# Swapping side chains on a nanobody against Acinetobacter single-stranded DNA-binding protein

An arginine stands on a helix of the single-stranded DNA-binding protein from Acinetobacter, its long side chain ending in a flat, positively charged group. It shares the site with a leucine, an isoleucine, a lysine and a tyrosine, all helical, and with a strand at the end of the chain.

The target: MANLNRVTVMGVLGRDPETKQFPNGGSITTFSVATSEHWKDKTTGERKQATEWHRITTNNRLAEIASKYLKKGGKVYIEGSLRTRKWKDQSGSDREVTEIKADELQLL

The starting binder, a nanobody: QVQLVESGGGLVQVGGSLRLSCVVSGSISSSFLGGWYRQAPGKRREMVADIYNPSITDYAGSVKGRFTISRDNAKKTSYLQMNNVKPEDTGVYYCRLYTSRGYWGQGTQVTVSS

The two are predicted to dock like this:
Amino acid sequence: MANLNRVTVMGVLGRDPETKQFPNGGSITTFSVATSEHWKDKTTGERKQATEWHRITTNNRLAEIASKYLKKGGKVYIEGSLRTRKWKDQSGSDREVTEIKADELQLL
Amino acid sequence: QVQLVESGGGLVQVGGSLRLSCVVSGSISSSFLGGWYRQAPGKRREMVADIYNPSITDYAGSVKGRFTISRDNAKKTSYLQMNNVKPEDTGVYYCRLYTSRGYWGQGTQVTVSS
């Protein structure tokens, strides 16, 4: 296998998805999914937690489904790939964000 | 790598019933999002039914109450149960998968006769 870019996440939305429509009739729906890790601090005995937020993008028909059926607090399963978007903001500063471009989703 | 094969089409009398099947093979989740579409002669392909999970389905108004979509995850198969069929249900029926790439079957003919 020459290369692989594959991501699977399952978790909960922190807010309702956002959708953009394009002039050509396509659409994109974005949302964030939380995943959490829990462990016990070996020194203090305290319960610890870390949460990761994953930015998900969906296109066209998947975007329509996500927009219609996903809501804050909803559970979702995502398979996709990592994509990094880069741009200059209004002040001229370089910006980038890493997102998961969804190939499949499951409404849980 | 993903293939969709429809079956179960044929001739059915008005008011009758028919069950279509769509077997999915290849690298796709057994809990796939999918739907059924149809195309009558001289018309555009139109949505008939969607299934997103066992509790979330959607139907075109013209078939609501008469058609039922379902999925057998173990067999990776989608079904369209057509009851009380009408002449306007005549057409080629296609299954579709809702992935980023999108996949269609080759279609199965349904002909409703009086």

Numbering runs sequentially along each chain rather than by an antibody scheme. At the start, the binder's CDR1 loop lies mainly against the target strand, CDR2 meets the helix at Arg61, Ile65, Lys68 and Tyr69, and CDR3 reaches both.

All structures and binding outcomes here are computational estimates, and none has been measured. Each step makes one or two swaps in the baseline, the best design so far.

## Step 1: Tyrosine in place of Arg96

Tyrosine in place of Arg96 in CDR3 makes a far poorer predicted binder. The original arginine only grazes the target's Arg61, and the variant cannot be placed reliably on the target, so no contacts explain the drop.

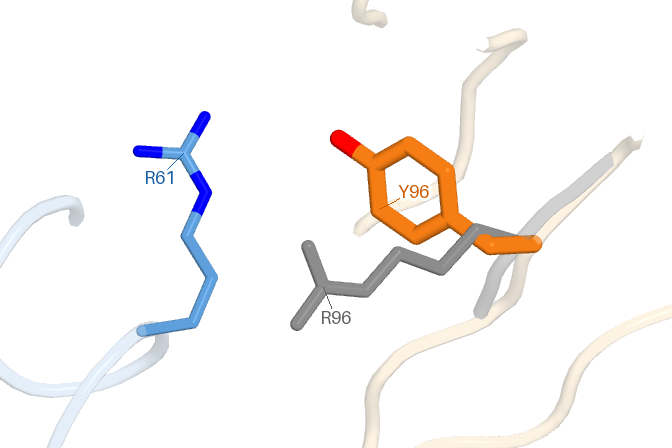
Tyrosine in place of Arg96, overlaid on the earlier pose near target Arg61, with the old side chain gray, the new one orange and the target blue. Dashes in these pictures mark polar contacts in a single prediction; the text follows the consensus of the predictions, so the two can differ.

## Step 2: Isoleucine in place of Leu33, glutamate in place of Asp50

With isoleucine in place of Leu33 in CDR1 and glutamate in place of Asp50 in CDR2, the design is a better predicted binder. Leu33 rests on the target's Ile65 and Leu105, Ile33 here on Leu105 alone. The longer Glu50 keeps the salt bridge to target Arg61, which now lies close to the binder's similarly charged Arg96. Both swaps enter the baseline, and neither can take the credit alone.

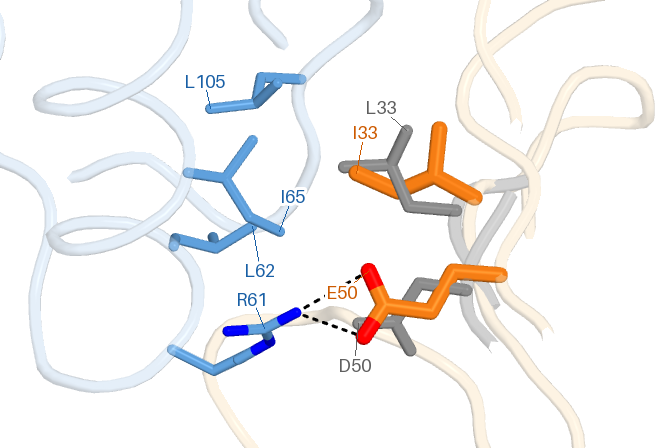
Isoleucine in place of Leu33 and glutamate in place of Asp50, with target Arg61, Leu62, Ile65 and Leu105.

## Step 3: Valine in place of Tyr52

Valine in place of Tyr52 in CDR2 gives a better predicted binder and is carried forward. It gives up tyrosine's hydrogen bond to target Arg61 and contact with Ile65, but still touches Tyr69 and Leu107. The smaller side chain may make room for the binder's Glu50, which gains a salt bridge to Lys68 and now lies against Tyr69, hydrogen-bonding to it.

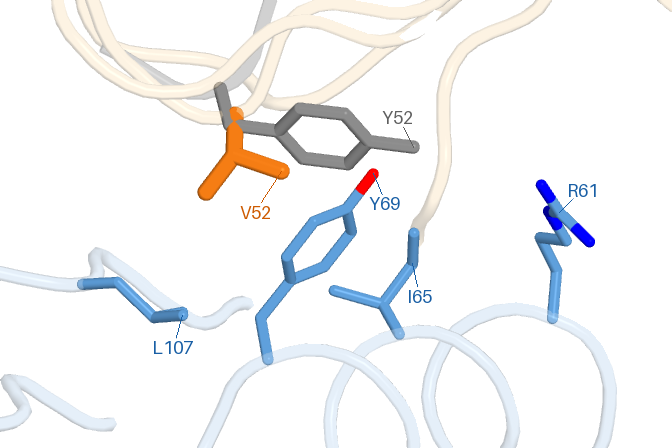
Valine in place of Tyr52, with target Arg61, Ile65, Tyr69 and Leu107.

## Step 4: Valine in place of Ile33, leucine in place of Val52

Putting valine in place of Ile33 and leucine in place of Val52 yields a poorer predicted binder. In the current baseline Ile33 meets both Ile65 and Leu105 of the target, whereas valine hardly reaches the strand. Leu52 picks up Ile65, but the binder's Ser31 and Glu50 lose their packing against Gln106 and Tyr69, respectively. Extra bulk at one position apparently cannot replace bulk at the other.

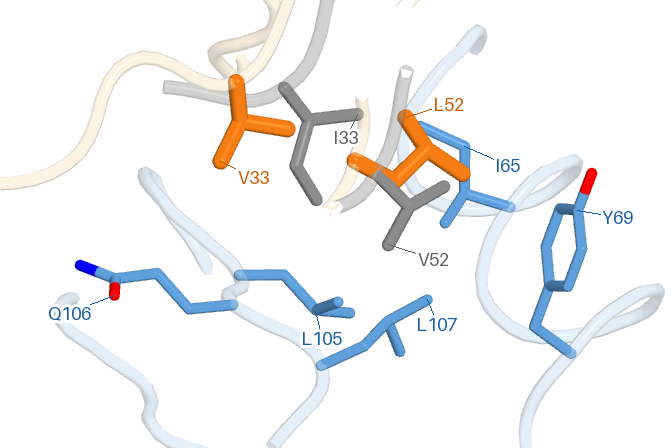
Valine in place of Ile33 and leucine in place of Val52, with target Ile65, Tyr69, Leu105, Gln106 and Leu107.

## Step 5: Leucine in place of Asp58

Leucine in place of Asp58 in CDR2 leaves a poorer predicted binder. Aspartate forms a salt bridge with target Lys68, while uncharged leucine merely brushes Lys68 and Tyr69. The missing charge pair is the likely cost, along with Glu50's lost packing on Tyr69.

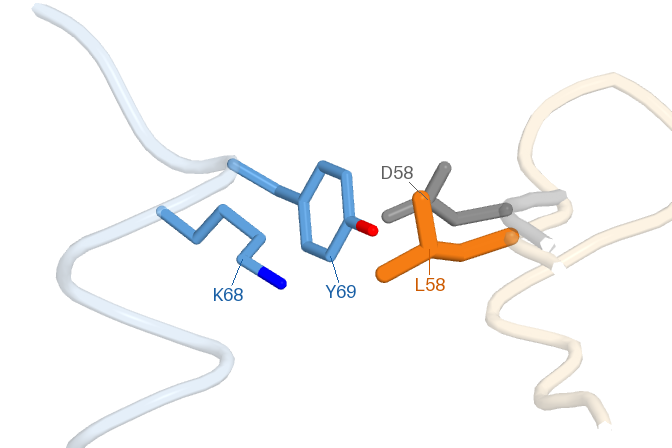
Leucine in place of Asp58, with target Lys68 and Tyr69.

## Step 6: Aspartate in place of Glu50

With aspartate in place of Glu50, the nanobody is a poorer predicted binder. Glutamate reaches the target's Arg61, Lys68 and Tyr69, but aspartate, one carbon shorter, retains only the bridge to Arg61. Since the charge is unchanged, reach seems to matter here.

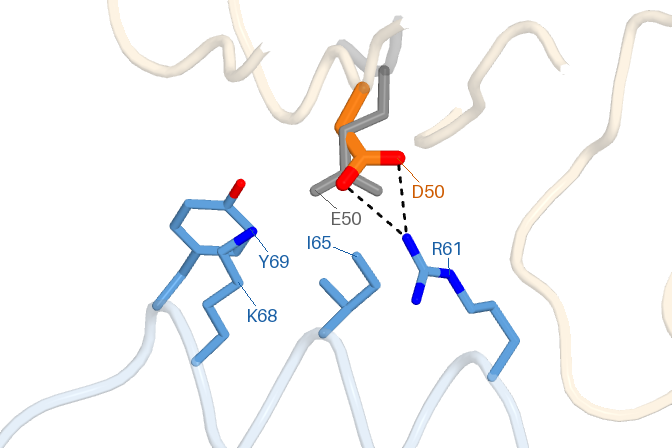
Aspartate in place of Glu50, with target Arg61, Ile65, Lys68 and Tyr69.

## Step 7: Aspartate in place of Ser100

Aspartate in place of Ser100 in CDR3 produces a comparable predicted binder, so serine stays. The backbone hydrogen bond to target Asp103 persists. Aspartate adds a hydrogen bond to Asn59 and a salt bridge to Lys101, but trades serine's side-chain bond to Asp103 for a close like charge. These effects may cancel.

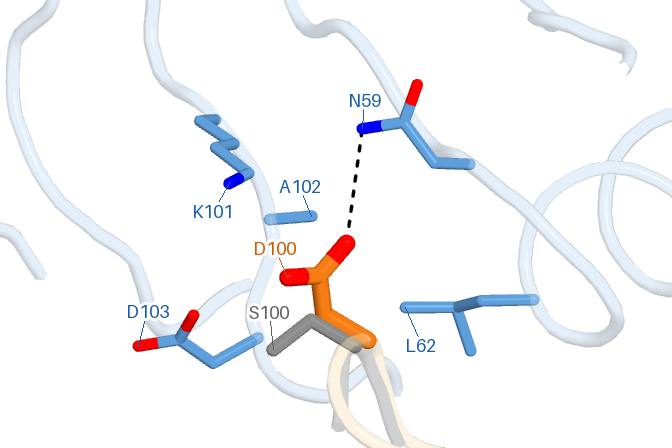
Aspartate in place of Ser100, with target Asn59, Lys101 and Asp103.

## Step 8: Tryptophan in place of Tyr98

Tryptophan in place of Tyr98 in CDR3 results in a much poorer predicted binder. Tyrosine lies against target Arg61 and Ile65, while tryptophan keeps only Ile65. The binder's Glu50 also loses its bridge to Arg61, suggesting that the larger ring disturbs the fit around that arginine.

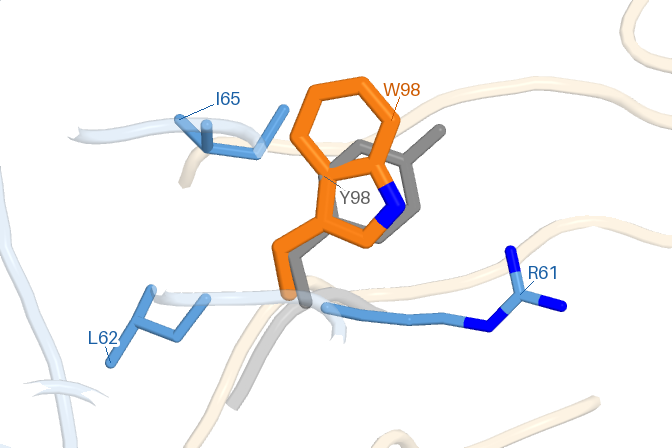
Tryptophan in place of Tyr98, with target Arg61, Leu62 and Ile65.

## Step 9: Glutamine in place of Glu50, aspartate in place of Tyr98

Together, glutamine in place of Glu50 and aspartate in place of Tyr98 make a poorer predicted binder. Asp98 preserves tyrosine's contacts and adds a salt bridge to target Arg61. Neutral Gln50, however, only hydrogen-bonds to Arg61, letting go of Lys68 and Tyr69, and the binder's Arg96 stops resting on Arg61. The relocated negative charge does not seem to cover those losses.

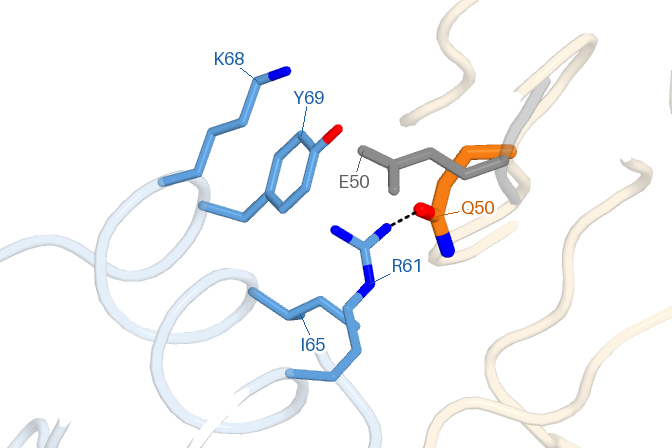
Glutamine in place of Glu50, with target Arg61, Ile65, Lys68 and Tyr69.

## Step 10: Lysine in place of Tyr98, alanine in place of Ser100

The variant with lysine in place of Tyr98 and alanine in place of Ser100 is a far poorer predicted binder. Its modelled position is too uncertain to read. Lysine would bring positive charge near target Arg61, and alanine lacks the hydroxyl that bonds to Asp103, but their effects cannot be separated.

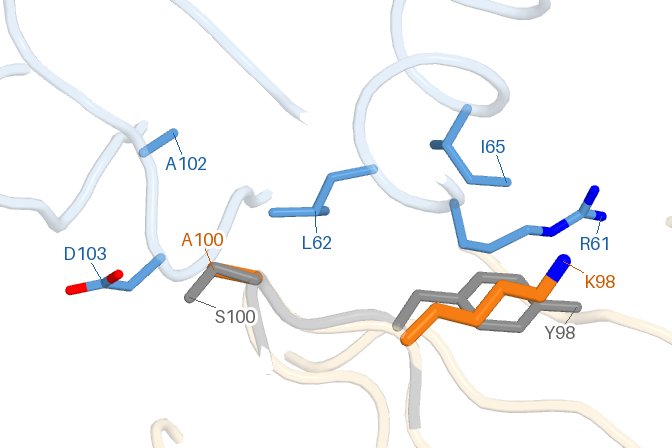
Lysine in place of Tyr98 and alanine in place of Ser100, overlaid on the earlier pose near target Arg61, Ile65 and Asp103.

## Step 11: Lysine in place of Glu50

Lysine in place of Glu50 turns the baseline into a much poorer predicted binder. Glutamate's links to target Arg61, Lys68 and Tyr69 vanish, and lysine touches only Ile65. The positive charges on this helix probably repel it.

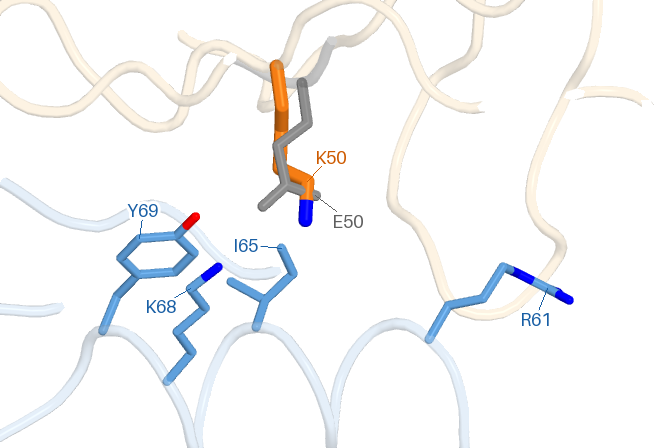
Lysine in place of Glu50, with target Arg61, Ile65, Lys68 and Tyr69.

## Step 12: Asparagine in place of Ser100

With asparagine in place of Ser100, the design is about as good a predicted binder as the baseline, which stands. The side-chain hydrogen bond to target Asp103 disappears while the backbone bond and packing remain, so serine's hydroxyl appears dispensable.

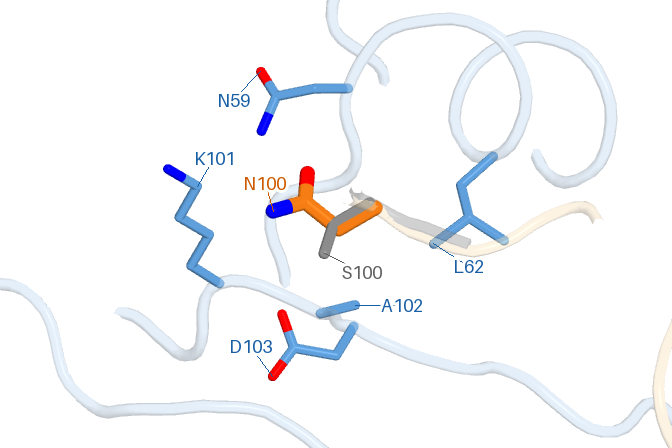
Asparagine in place of Ser100, with target Asn59, Lys101 and Asp103.

## Step 13: Tyrosine in place of Arg96

Tyrosine in place of Arg96 now gives a better predicted binder and joins the baseline. Both residues lie against target Arg61, but tyrosine does so without a competing positive charge. The binder's framework joins in, with Tyr37 hydrogen-bonding to Arg61 and Trp104 packing against it. Asp58 also settles against Lys68, although Glu50 loses its bridge to Arg61.

This same swap is strongly disfavored in step 1. Only positions 33, 50 and 52 have changed since, so those swaps presumably create a setting in which the ring fits.

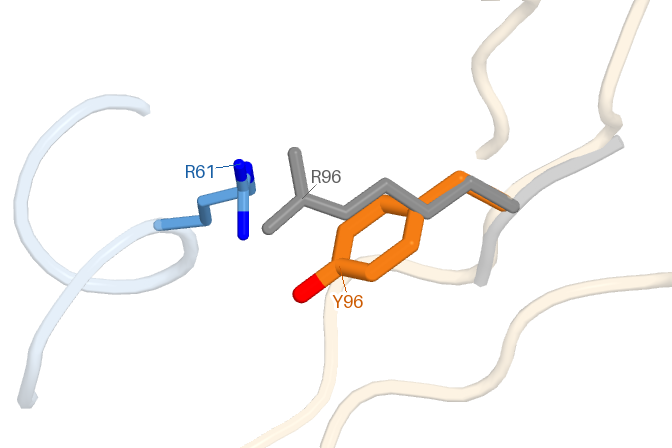
Tyrosine in place of Arg96, with target Arg61.

## Step 14: Isoleucine in place of Tyr96

Isoleucine in place of Tyr96 makes for a poorer predicted binder. It still touches target Arg61, and the only contact lost is the packing of binder Asp58 on Lys68. That explains little, though a flat ring may suit arginine's flat end better than a branched chain does.

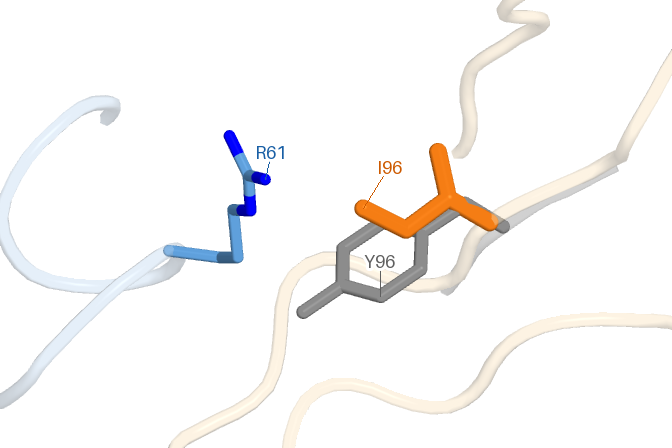
Isoleucine in place of Tyr96, with target Arg61.

## Step 15: Leucine in place of Ile28, lysine in place of Glu50

Combining leucine in place of Ile28 in CDR1 with lysine in place of Glu50 gives a poorer predicted binder. Leu28 sits more snugly on target Glu104. Lys50 still touches Tyr69 but loses the hydrogen bond, and faces Lys68 with a like charge. The binder's Asp58 gains a hydrogen bond to Tyr69 but stops packing on Lys68, and Trp104 leaves Arg61. Given step 11, charge reversal is the likelier cause.

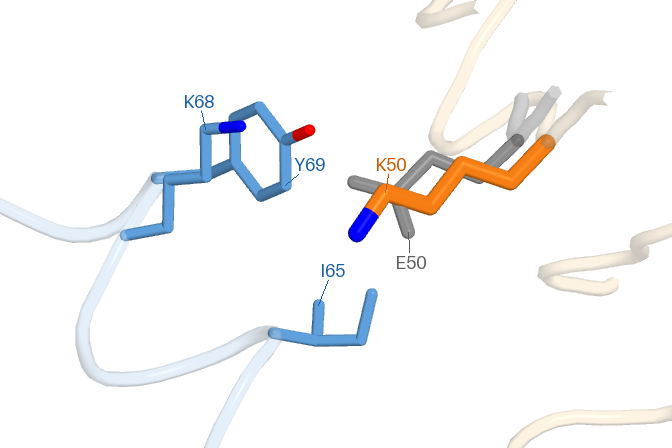
Lysine in place of Glu50, with target Ile65, Lys68 and Tyr69.

## Step 16: Aspartate in place of Glu50, leucine in place of Val52

With aspartate in place of Glu50 and leucine in place of Val52, the nanobody is a far poorer predicted binder. Leucine touches target Tyr69 and Leu107 as valine does. Asp50, though, falls short of Lys68 and only skims Ile65 and Tyr69, while Asp58 loses its packing on Lys68. The shortened reach echoes step 6, but leucine may contribute too.

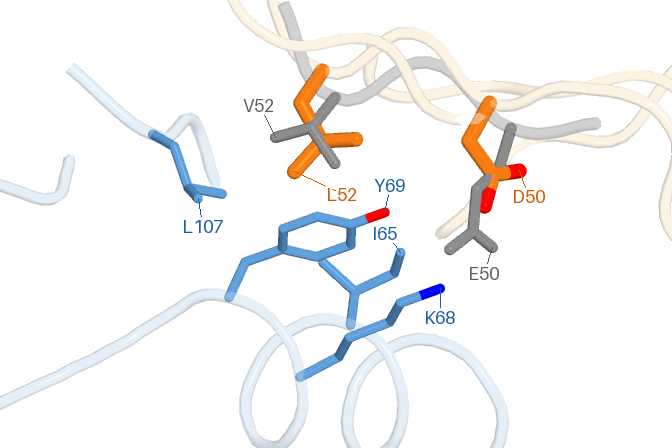
Aspartate in place of Glu50 and leucine in place of Val52, with target Ile65, Lys68, Tyr69 and Leu107.

## Step 17: Phenylalanine in place of Ser100

Phenylalanine in place of Ser100 leaves a roughly equivalent predicted binder and is not kept. The ring lies against target Asn59, Lys101 and Asp103, while serine's side-chain bond and Asp58's packing on Lys68 are lost. The backbone bond to Asp103 again survives, which may explain this position's tolerance.

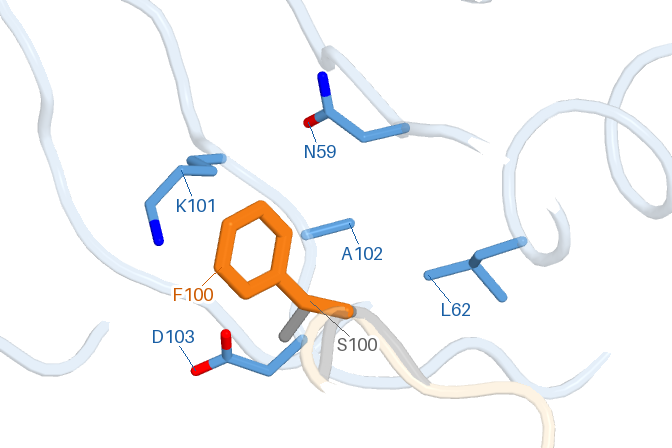
Phenylalanine in place of Ser100, with target Asn59, Lys101 and Asp103.

## The resulting design

The best design is the baseline from step 13, carrying Ile33, Glu50, Val52 and Tyr96. It is a far better predicted binder than the starting nanobody, and its interface is modelled with confidence.

Its sequence: QVQLVESGGGLVQVGGSLRLSCVVSGSISSSFIGGWYRQAPGKRREMVAEIVNPSITDYAGSVKGRFTISRDNAKKTSYLQMNNVKPEDTGVYYCYLYTSRGYWGQGTQVTVSS

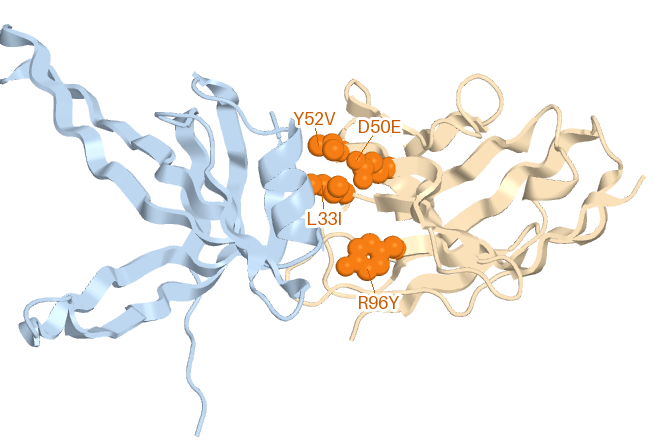
The whole final complex, with the target pale blue, the binder pale orange and the side chains that differ from the start as orange spheres.

## What this target wants from a binder

The predictions favor surrounding the target's Arg61 with neutral aromatic side chains: the binder's Tyr96 and Tyr98, supported by Tyr37 and Trp104. Isoleucine at 96 and the bulkier tryptophan at 98 are disfavored, and Tyr96 helps only in the design that already has Ile33, Glu50 and Val52.

Farther along the helix, the target's Lys68 and Tyr69 call for acids, namely Asp58 and a glutamate at binder position 50 long enough to reach both. Designs that shorten, neutralize or reverse that glutamate all fare worse. Nearby, modest hydrophobic side chains suit the surface, with binder Ile33 on Ile65 and Leu105, and Val52 on Tyr69 and Leu107, where tyrosine does less well.

Along the target strand, the models retain hydrogen bonds from the binder's Ser29, Asn53 and Ser100, though only the last of these is varied. Its backbone seems to matter more than its side chain, since aspartate, asparagine and phenylalanine all serve about equally. The predictions argue most clearly against positive charge facing Arg61 or Lys68, too little reach at position 50 and extra bulk at position 98.